Nanobody against a conjugal transfer protein: worked questions on the binding surface

The target is a conjugal transfer protein from an Anaerolineae bacterium, possibly one domain of it. The binder is a nanobody of 120 residues, numbered here sequentially along the chain, not by an antibody scheme.

Target sequence: MYSTKCSSCSQPITLKTEEIREAVAEAEAQNFTHYQMPCPKCRRPVKIPVKLLKLKLPRQTSEPASEPGSESK

Starting nanobody: QVQLQESGGGLVQPGGSLRLSCAASGSVSSNGTMGWYRQTPGNQRELVATIFADGTTRYADSLKGRFTISRENAENTVYLQMNSLKPEDTAIYYCKYMAVDYHGELESYWGQGTQVTVSS

Computed backbone of the complex, before any changes:
């Protein structure tokens, strides 16, 4: 889960892990620095730095050379 | 619930044009985002274009200038105009609808896809 707010109207928005995974994959394939998604209030795109989305994903969710163990610190 | 109905796919010669349509029905918000993605065998589904409620668009860089996304807000319909088609544009094209629900969670819905084949 990742929670953010629309930069224009502060409307809270939550992304589930599946949505985060898809957003990062899209952004990496296109070399986007920010992911854009709808805001329920202000009709403008909400822009999220891809770096922040990556922090919510397990490391190396695909393979190979995955780190053993879970994502821990 | 949201249902998506794609249309407009088919067979076209290189250099030709096609226009894809996708109509969203059900619990559709005017603030939702609509877009097109495509997939070829053995590859991941890739972005083609996205259009937001305010008319803001985003395109895959490699398709810039040949494809144009547009929407008709009153009918919750998105279009993809594809010009100067090349054999490498052959793929299944999927419509996507994305909106934030009443719980504040982002939800995505996908169409069943429409085949576009560009062959000489």
């Amino acid at each position: 889960m990742y929670s953010t707010k629309c930069s224009s109207c502060s409307q809270p928005i939550t992304l589930k892990t599946e949505e985060i995974r898809e957003a990062v994959a899209e952004a990496e394939a296109q070399n986007f620095t920010h992911y854009q998604m709808p805001c329920p209030k202000c009709r403008r795109p909400v822009k999220i730095p891809v770096k922040l989305l990556k922090l919510k994903l397990p490391r190396q969710t695909s393979e190979p050379a995955s780190e053993p163990g879970s994502e821990s610190k | 619930q949201v249902q998506l109905q794609e249309s407009g796919g088919g067979l076209v010669q290189p250099g030709g044009s096609l226009r894809l349509s996708c109509a969203a029905s059900g619990s559709v918000s005017s603030n939702g985002t609509m877009g097109w993605y495509r997939q070829t065998p053995g590859n991941q589904r890739e972005l083609v274009a996205t259009i937001f409620a305010d008319g803001t668009t985003r395109y895959a860089d490699s398709l810039k200038g040949r494809f144009t996304i547009s929407r008709e807000n009153a009918e919750n319909t998105v279009y993809l105009q594809m010009n100067s088609l090349k054999p490498e544009d052959t793929a299944i094209y999927y419509c996507k609808y994305m909106a934030v629900d009443y719980h504040g969670e982002l939800e995505s819905y996908w169409g069943q896809g429409t085949q576009v084949t560009v062959s000489s």

The structures and the binding outcomes are all computed from modelled complexes, not measured, so whether any of these designs really binds is unknown.

The site on the target combines two strand stretches (P12 to L15 and H34 to P38), a helix bearing the acids E19, E22 and E26, and the basic residues K16 and R43. In the starting model, the binder's CDR3 runs beside the first strand: G104 and L106 pair backbone to backbone with target T14, E105 and E107 form salt bridges with K16, and S108 hydrogen-bonds to E19. CDR1 and CDR2 cover P38, P40 and R43, while binder framework residues Y37 and L47 reach E26. Each round changes three residues of the template, the best design so far.

1. Q: I would like to ask, if you don't mind, whether A99W, E105I and E107R, all in CDR3, are bad news for the binding of the binder.
A: No, they are good news: predicted binding improves, and all three join the template. Yet both salt bridges to target K16 disappear. I105 now lies against K16, R107 finds no lasting partner, and W99 only grazes P38, as A99 did. The contacts don't explain the gain; perhaps shedding two negative charges near the target's acidic E19 helps.

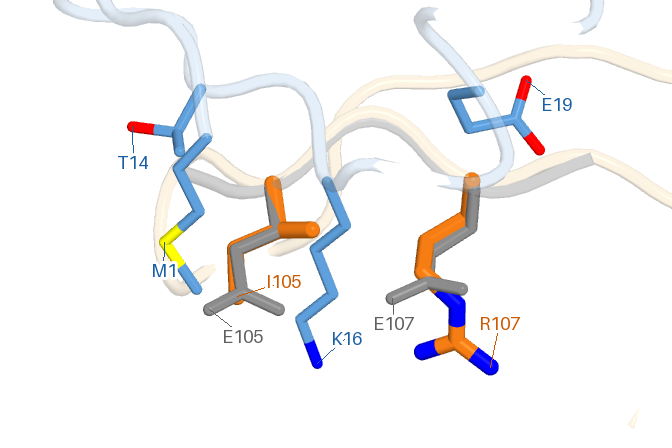
Close-up of E105I and E107R, with the old side chains gray, the new ones orange, and target residues M1, T14, K16 and E19 blue. These views use one predicted model apiece and draw its polar contacts as dashes; the text goes by what most predictions agree on, which may be fewer bonds.

2. Q: If T56M in CDR2 and G104S and S108L in CDR3 were adopted, would they be worth keeping for binding purposes?
A: No, predicted binding declines sharply with them, and the template stays as it was. S104 keeps the pairing with target T14 and adds contact with P12, and M56 trades P45 for R43. L108, however, lies against E19 without the hydrogen bond S108 made. The binder also resettles, and Y37 loses its hydrogen bond to E26. A likely factor is that leucine's side chain is nonpolar and cannot hydrogen-bond to an acid.

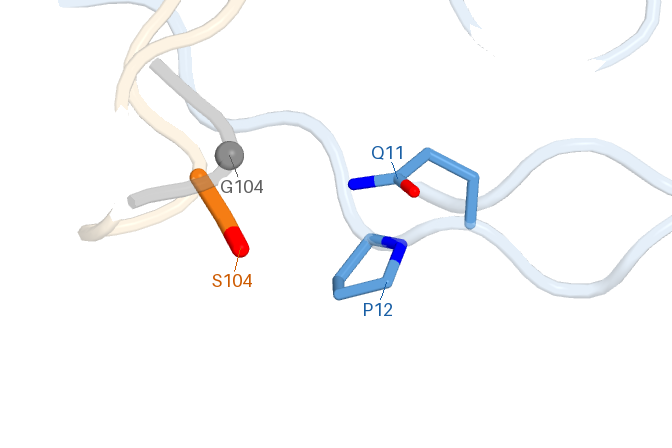
Close-up of G104S, with target residues Q11 and P12.

3. Q: Kindly let me know what you would expect T33W in CDR1, Y59N in CDR2 and Y102H in CDR3 to do to the strength of binding, if anything.
A: Probably strengthen it: the predicted ranking is better, and the three mutations enter the template. T33 touched only target P38, whereas W33 covers both M37 and P38. Residue 59 merely brushes F32 before and after, and residue 102 has no lasting contact either way. The pose moves, costing F52 its contacts with M37 and P45 while L106 gains E19. Tryptophan's larger aromatic surface plausibly suits this greasy patch, though the round does not isolate it.

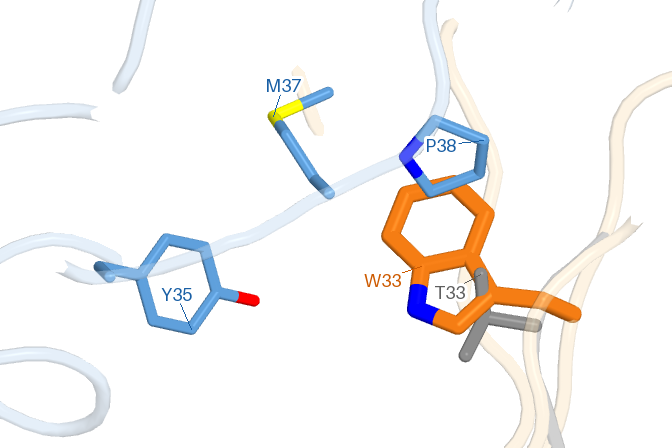
Close-up of T33W, the old binder laid onto the new pose, with target residues Y35, M37 and P38.

4. Q: I would like to ask, if you don't mind, whether G104I, R107G and S108H, all in CDR3, are bad news for the binding of the binder.
A: Yes, they are bad news: predicted binding is far worse, and the template is unchanged. In that template, G104 pairs with target T14, R107's side chain hydrogen-bonds to the backbone of S72 and lies along K73, and S108 bonds to both E19 and S72. The variant's placement is too uncertain for its new contacts to be read. One probable cost is that glycine has no side chain with which to replace arginine's bond.

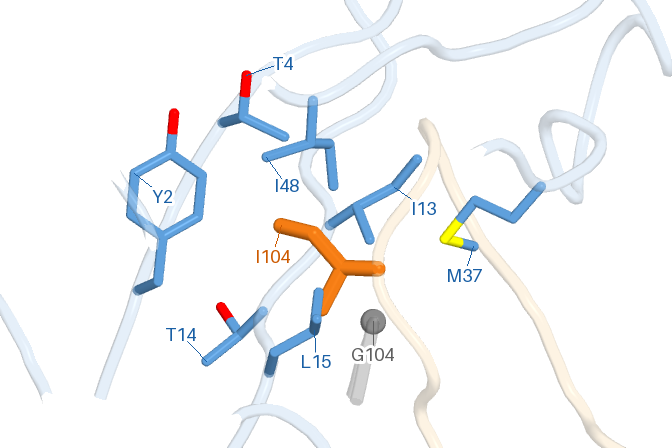
Close-up of G104I, the variant laid onto the earlier design's pose, with target residues including I13, T14, L15 and M37.

5. Q: If I105D, L106K and S108D, all in CDR3, were adopted, would they be worth keeping for binding purposes?
A: No, predicted binding falls a long way, and the template stands. There, I105 rests on target K16, L106 pairs with T14 and covers L15 and E19, and S108 bonds to E19 and S72. The model cannot settle on a reliable arrangement for the variant, so what replaces these contacts is unknown. A plausible contributor is S108D, which would set a negative charge near the negative E19.

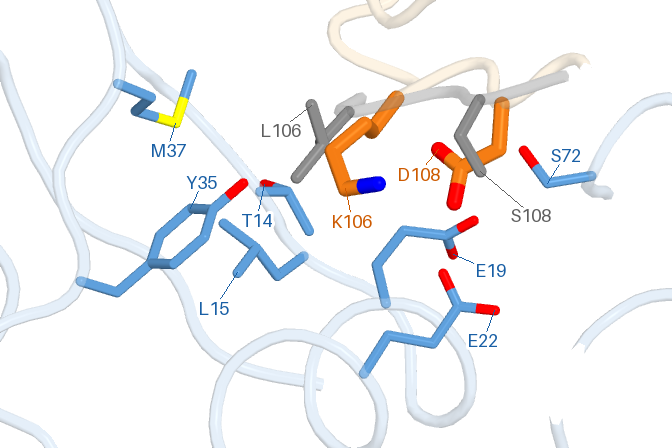
Close-up of L106K and S108D, the variant laid onto the earlier design's pose, with target residues including T14, L15, E19 and S72.

6. Q: Kindly let me know what you would expect T50N and A53W in CDR2 and R107N in CDR3 to do to the strength of binding, if anything.
A: Probably weaken it: the predicted ranking is worse, and the template is kept. W53 gains contact with target R43, and N50 just skims E26. N107 gives up the bond to the backbone of S72 and the contact with K73, keeping only a glancing touch on E19. Asparagine is shorter than arginine and uncharged, which may be why it does not fill the same role.

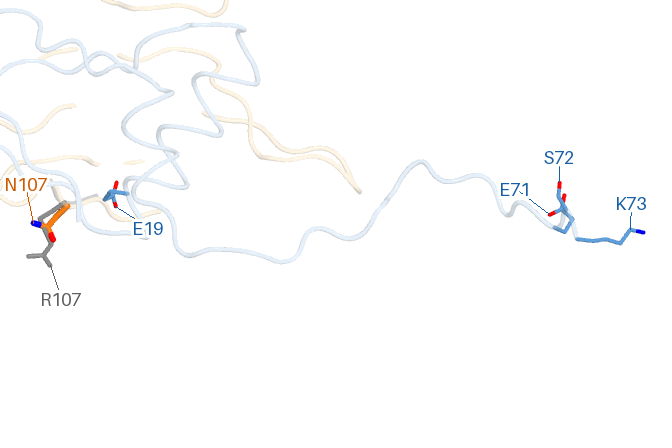
Close-up of R107N, with target residues E19, E71, S72 and K73.

7. Q: I would like to ask, if you don't mind, whether V28I, S30R and G32A, all in CDR1, are bad news for the binding of the binder.
A: No, they are good news: predicted binding improves, and all three pass into the template. The one new contact at these positions is a hydrogen bond from the backbone of R30 to target R43. Residues 28 and 32 have no lasting contact before or after. Because the bond uses the backbone, the contacts do not show what the arginine side chain itself contributes.

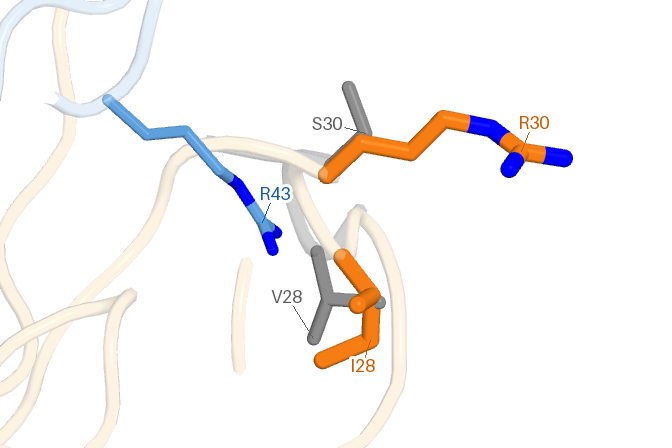
Close-up of S30R and V28I, with target residue R43.

8. Q: If R58F in CDR2 and G104T and S108L in CDR3 were adopted, would they be worth keeping for binding purposes?
A: No, predicted binding drops heavily, and the template remains. R58 lay against target F32 and hydrogen-bonded to the backbone of H34; F58 only skims Q36. T104 adds P12 and keeps the T14 pairing, but L108 swaps its bonds to E19 and S72 for plain contact with E19 and E22. The pose moves, and a new salt bridge from K96 to E26 does not rescue the ranking. Probably the two nonpolar side chains cannot replace the lost polar bonds.

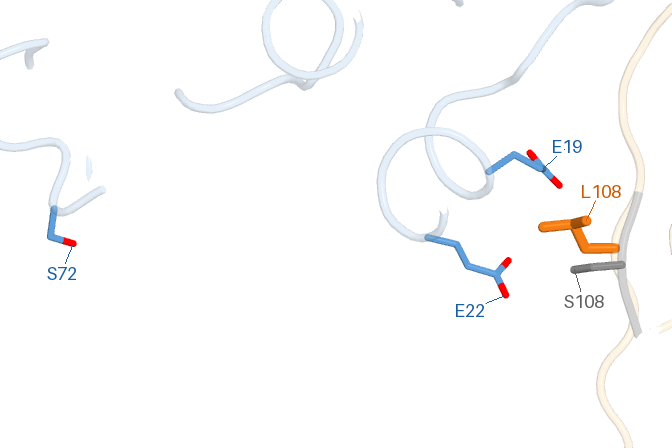
Close-up of S108L, with target residues E19, E22 and S72.

9. Q: Kindly let me know what you would expect A53L in CDR2 and L106V and R107T in CDR3 to do to the strength of binding, if anything.
A: Probably weaken it, and by a large margin in the prediction; the template is retained. L53 keeps the contacts with target P38 and R43. V106 still pairs with T14 and touches L15, but exchanges E19 for M37. T107 loses the bond to the backbone of S72, and nearby S108 loses its backbone bonds to S72 as well. Threonine is probably too short to do arginine's work here.

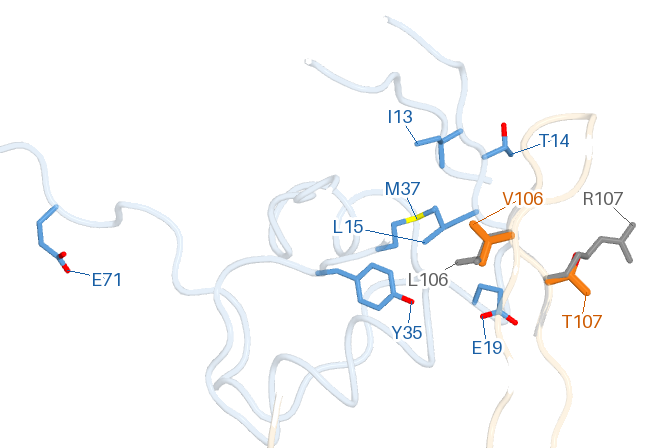
Close-up of L106V and R107T, with target residues including L15, E19, M37 and E71.

10. Q: I would like to ask, if you don't mind, whether F52L in CDR2 and L106R and Y109S in CDR3 are bad news for the binding of the binder.
A: Yes, they are bad news, with predicted binding far worse and the template unaltered. R106 looks richer on paper, adding a salt bridge to target E22 and a hydrogen bond to Y35. But L52 trades Q36 for P45, and S109 loses everything Y109 had: a bond to the backbone of G69 and contact with G69, S70 and E71. Serine has no ring to cover that stretch, which may outweigh the additions.

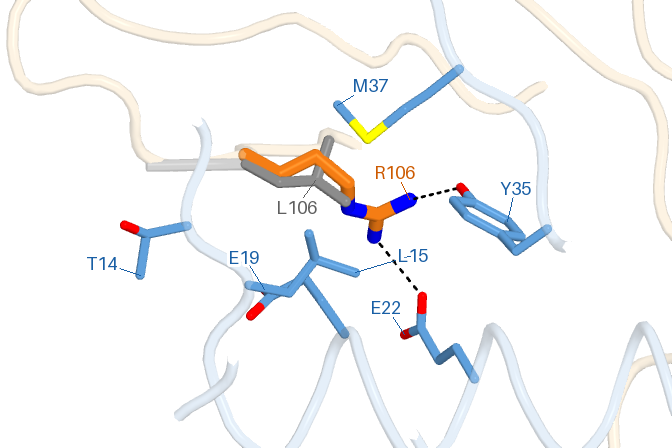
Close-up of L106R, with target residues T14, L15, E19, E22, Y35 and M37.

11. Q: If D101S, R107Y and S108Y, all in CDR3, were adopted, would they be worth keeping for binding purposes?
A: No, predicted binding declines greatly, and the template holds. D101 had no lasting contact to lose, but R107 bonded to the backbone of target S72, and S108 to E19 and S72. The variant's pose is not trustworthy enough to show what follows. Tyrosine is much bulkier than serine, so crowding at 108 is one possible cause.

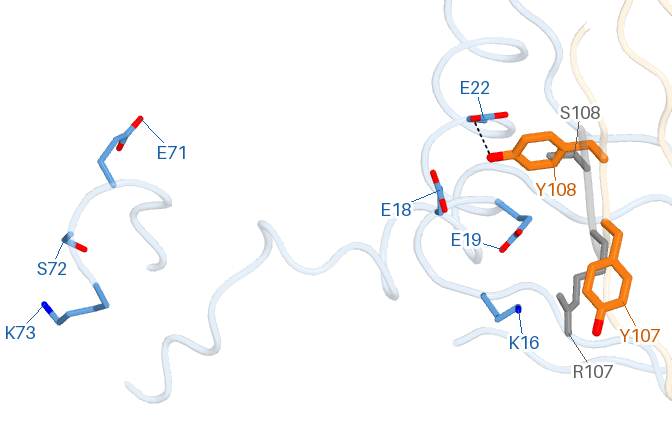
Close-up of S108Y and R107Y, with target residues including K16, E19, E22 and S72.

12. Q: Kindly let me know what you would expect W33V in CDR1 and G104L and Y109W in CDR3 to do to the strength of binding, if anything.
A: Probably weaken it: the predicted loss is large, and the template stays. V33 keeps target P38 but lets go of M37. L104 adds P12 to the T14 pairing, while W109 has none of Y109's contacts with G69, S70 and E71. The pose shifts, and F52 regains M37 and P45 without saving the ranking. Valine's smaller surface may be part of the cost.

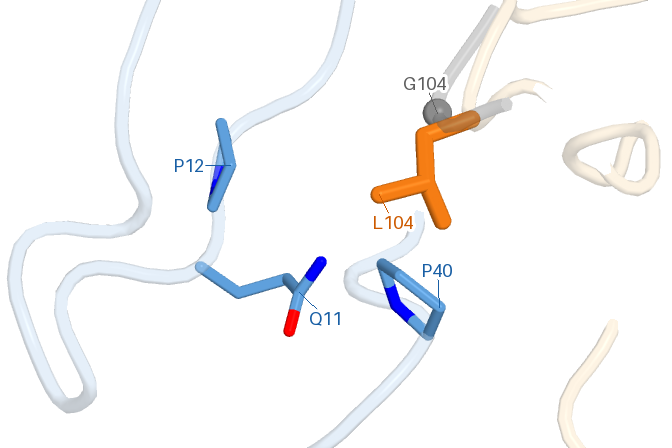
Close-up of G104L, with target residues Q11, P12 and P40.

13. Q: I would like to ask, if you don't mind, whether R30H in CDR1 and G104N and Y109E in CDR3 are bad news for the binding of the binder.
A: Yes, they are bad news: the predicted ranking is worse, and the template is not replaced. N104 gains a hydrogen bond to target Q11 and contact with P12, keeping T14. H30 loses the backbone bond to R43, and E109 loses its hold on G69, S70 and E71. A glutamate near the like-charged E71 is a plausible source of trouble.

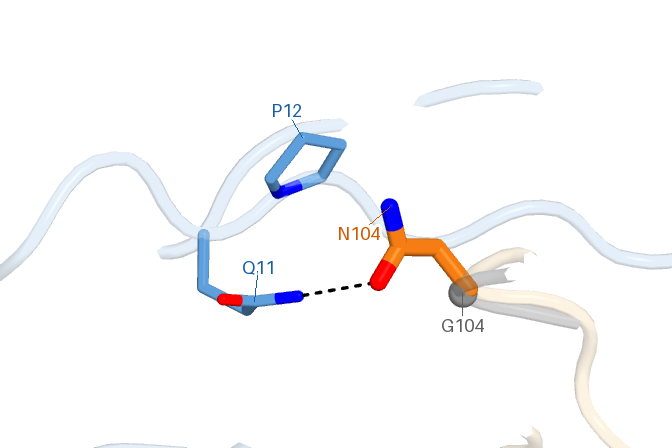
Close-up of G104N, with target residues Q11 and P12.

14. Q: If N59S in CDR2 and G104P and I105V in CDR3 were adopted, would they be worth keeping for binding purposes?
A: Not especially; predicted binding barely changes, and the template is left alone. S59 grazes target F32 just as N59 did. P104 adds P12 while the T14 pairing persists, and V105 touches T14 as well as K16. Framework residue Y94 loses P68. Valine and isoleucine are both nonpolar and similar in shape, which may help explain the small effect.

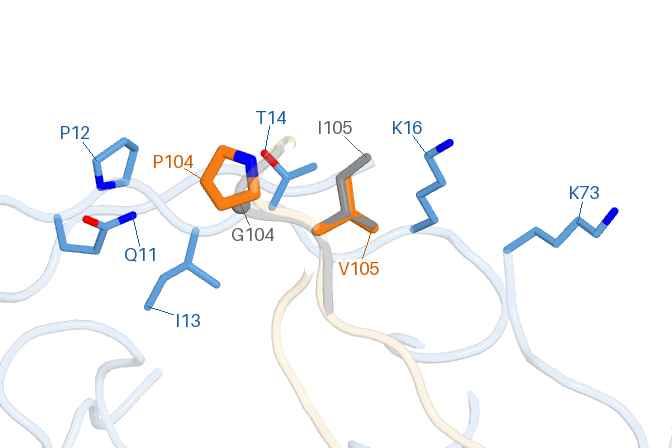
Close-up of G104P and I105V, with target residues including P12, I13, T14 and K16.

15. Q: Kindly let me know what you would expect F52Y in CDR2 and L106Y and S108A in CDR3 to do to the strength of binding, if anything.
A: Probably weaken it: the predicted ranking is worse, and the template carries on. Y52 keeps target Q36, and Y106 even adds M37 and a hydrogen bond to Y35. A108, by contrast, has no lasting contact where S108 bonded to E19 and S72. Alanine lacks serine's hydroxyl, so the side-chain bond to E19 cannot form, a likely part of the loss.

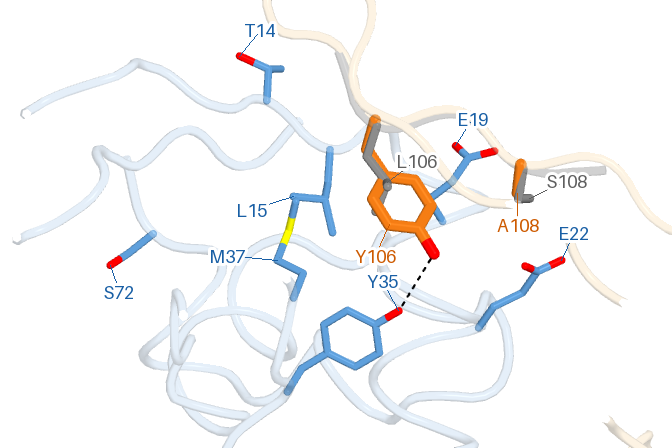
Close-up of L106Y and S108A, with target residues including L15, E19, Y35 and S72.

16. Q: I would like to ask, if you don't mind, whether A53G in CDR2 and V100I and R107S in CDR3 are bad news for the binding of the binder.
A: Yes, they are bad news, with predicted binding far worse and the template intact. I100 adds target I13 to P40, but G53 loses P38 and only skims R43. S107 gives up the bond to the backbone of S72 for slight touches on K16 and E19. The pose also shifts, and framework residue R45 loses its bond to the backbone of S66. Serine, though polar, is probably too short to stand in for arginine.

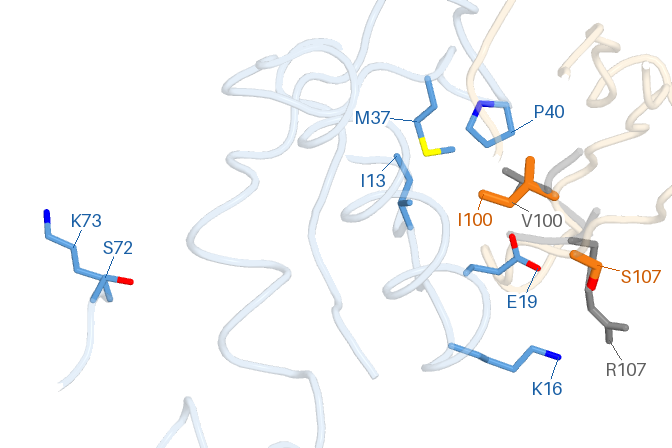
Close-up of V100I and R107S, with target residues including I13, K16, P40 and S72.

17. Q: If W33A in CDR1 and W99E and R107E in CDR3 were adopted, would they be worth keeping for binding purposes?
A: No, predicted binding declines with them, and the template is kept. A33 retains target P38 but not M37. E99 loses the contact W99 had with E71, and E107 exchanges the S72 bond for a salt bridge with K16. The pose moves, and R45 again loses S66. Placing a negative charge at 99, near E71, may be one reason.

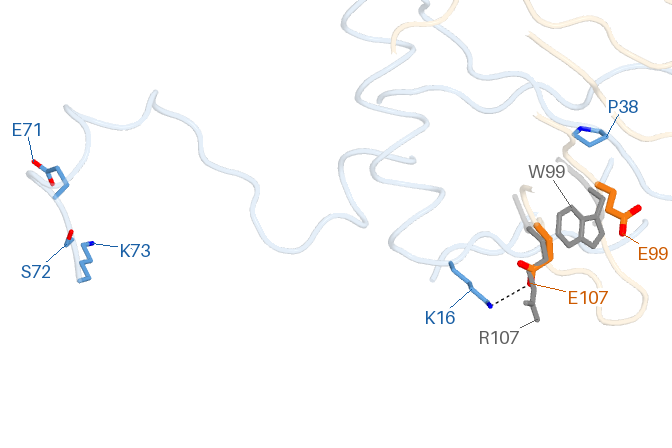
Close-up of R107E and W99E, with target residues K16, P38, E71, S72 and K73.

The best design overall is therefore the template left by round 7, with the mutations of rounds 1, 3 and 7. It is predicted to bind far better than the start.

Final design: QVQLQESGGGLVQPGGSLRLSCAASGSISRNAWMGWYRQTPGNQRELVATIFADGTTRNADSLKGRFTISRENAENTVYLQMNSLKPEDTAIYYCKYMWVDHHGILRSYWGQGTQVTVSS

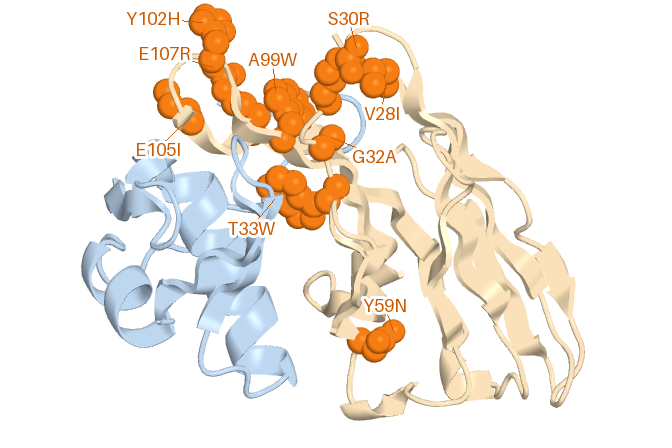
The whole final complex, with the target pale blue, the binder pale orange, and the side chains that differ from the start shown as orange spheres.

What does this target want from a binder? The predictions favor a CDR3 that pairs with the T14 strand and also holds the stretch from G69 to S72. At 107 they favor a long, basic arginine: glycine, asparagine, threonine, tyrosine, serine and glutamate all ranked lower. At 108 they favor serine, small and able to hydrogen-bond, over leucine, histidine, aspartate, tyrosine and alanine. At 109, tyrosine outranked serine, tryptophan and glutamate. Every one of these swaps came with others, so each preference is a pattern, not a proof.

Position 106 favors leucine against L15 and E19, even over arginine and tyrosine, which made more contacts. Position 105 suits a nonpolar side chain: valine came out level with isoleucine, while aspartate sat in a much poorer variant. Glycine at 104 was never bettered, though proline matched it in company.

In CDR1, tryptophan at 33 is favored for covering M37 and P38; threonine, valine and alanine cover less. In CDR2, F52, A53 and R58 were each best left alone in the combinations tried. Framework residues Y37, R45 and L47 also touch the target, but were never mutated.

What the predictions advise against is new negative charge near E19 or E71, loss of the polar bonds to E19 and S72, and trusting an added contact by itself: several variants gained one and still ranked lower.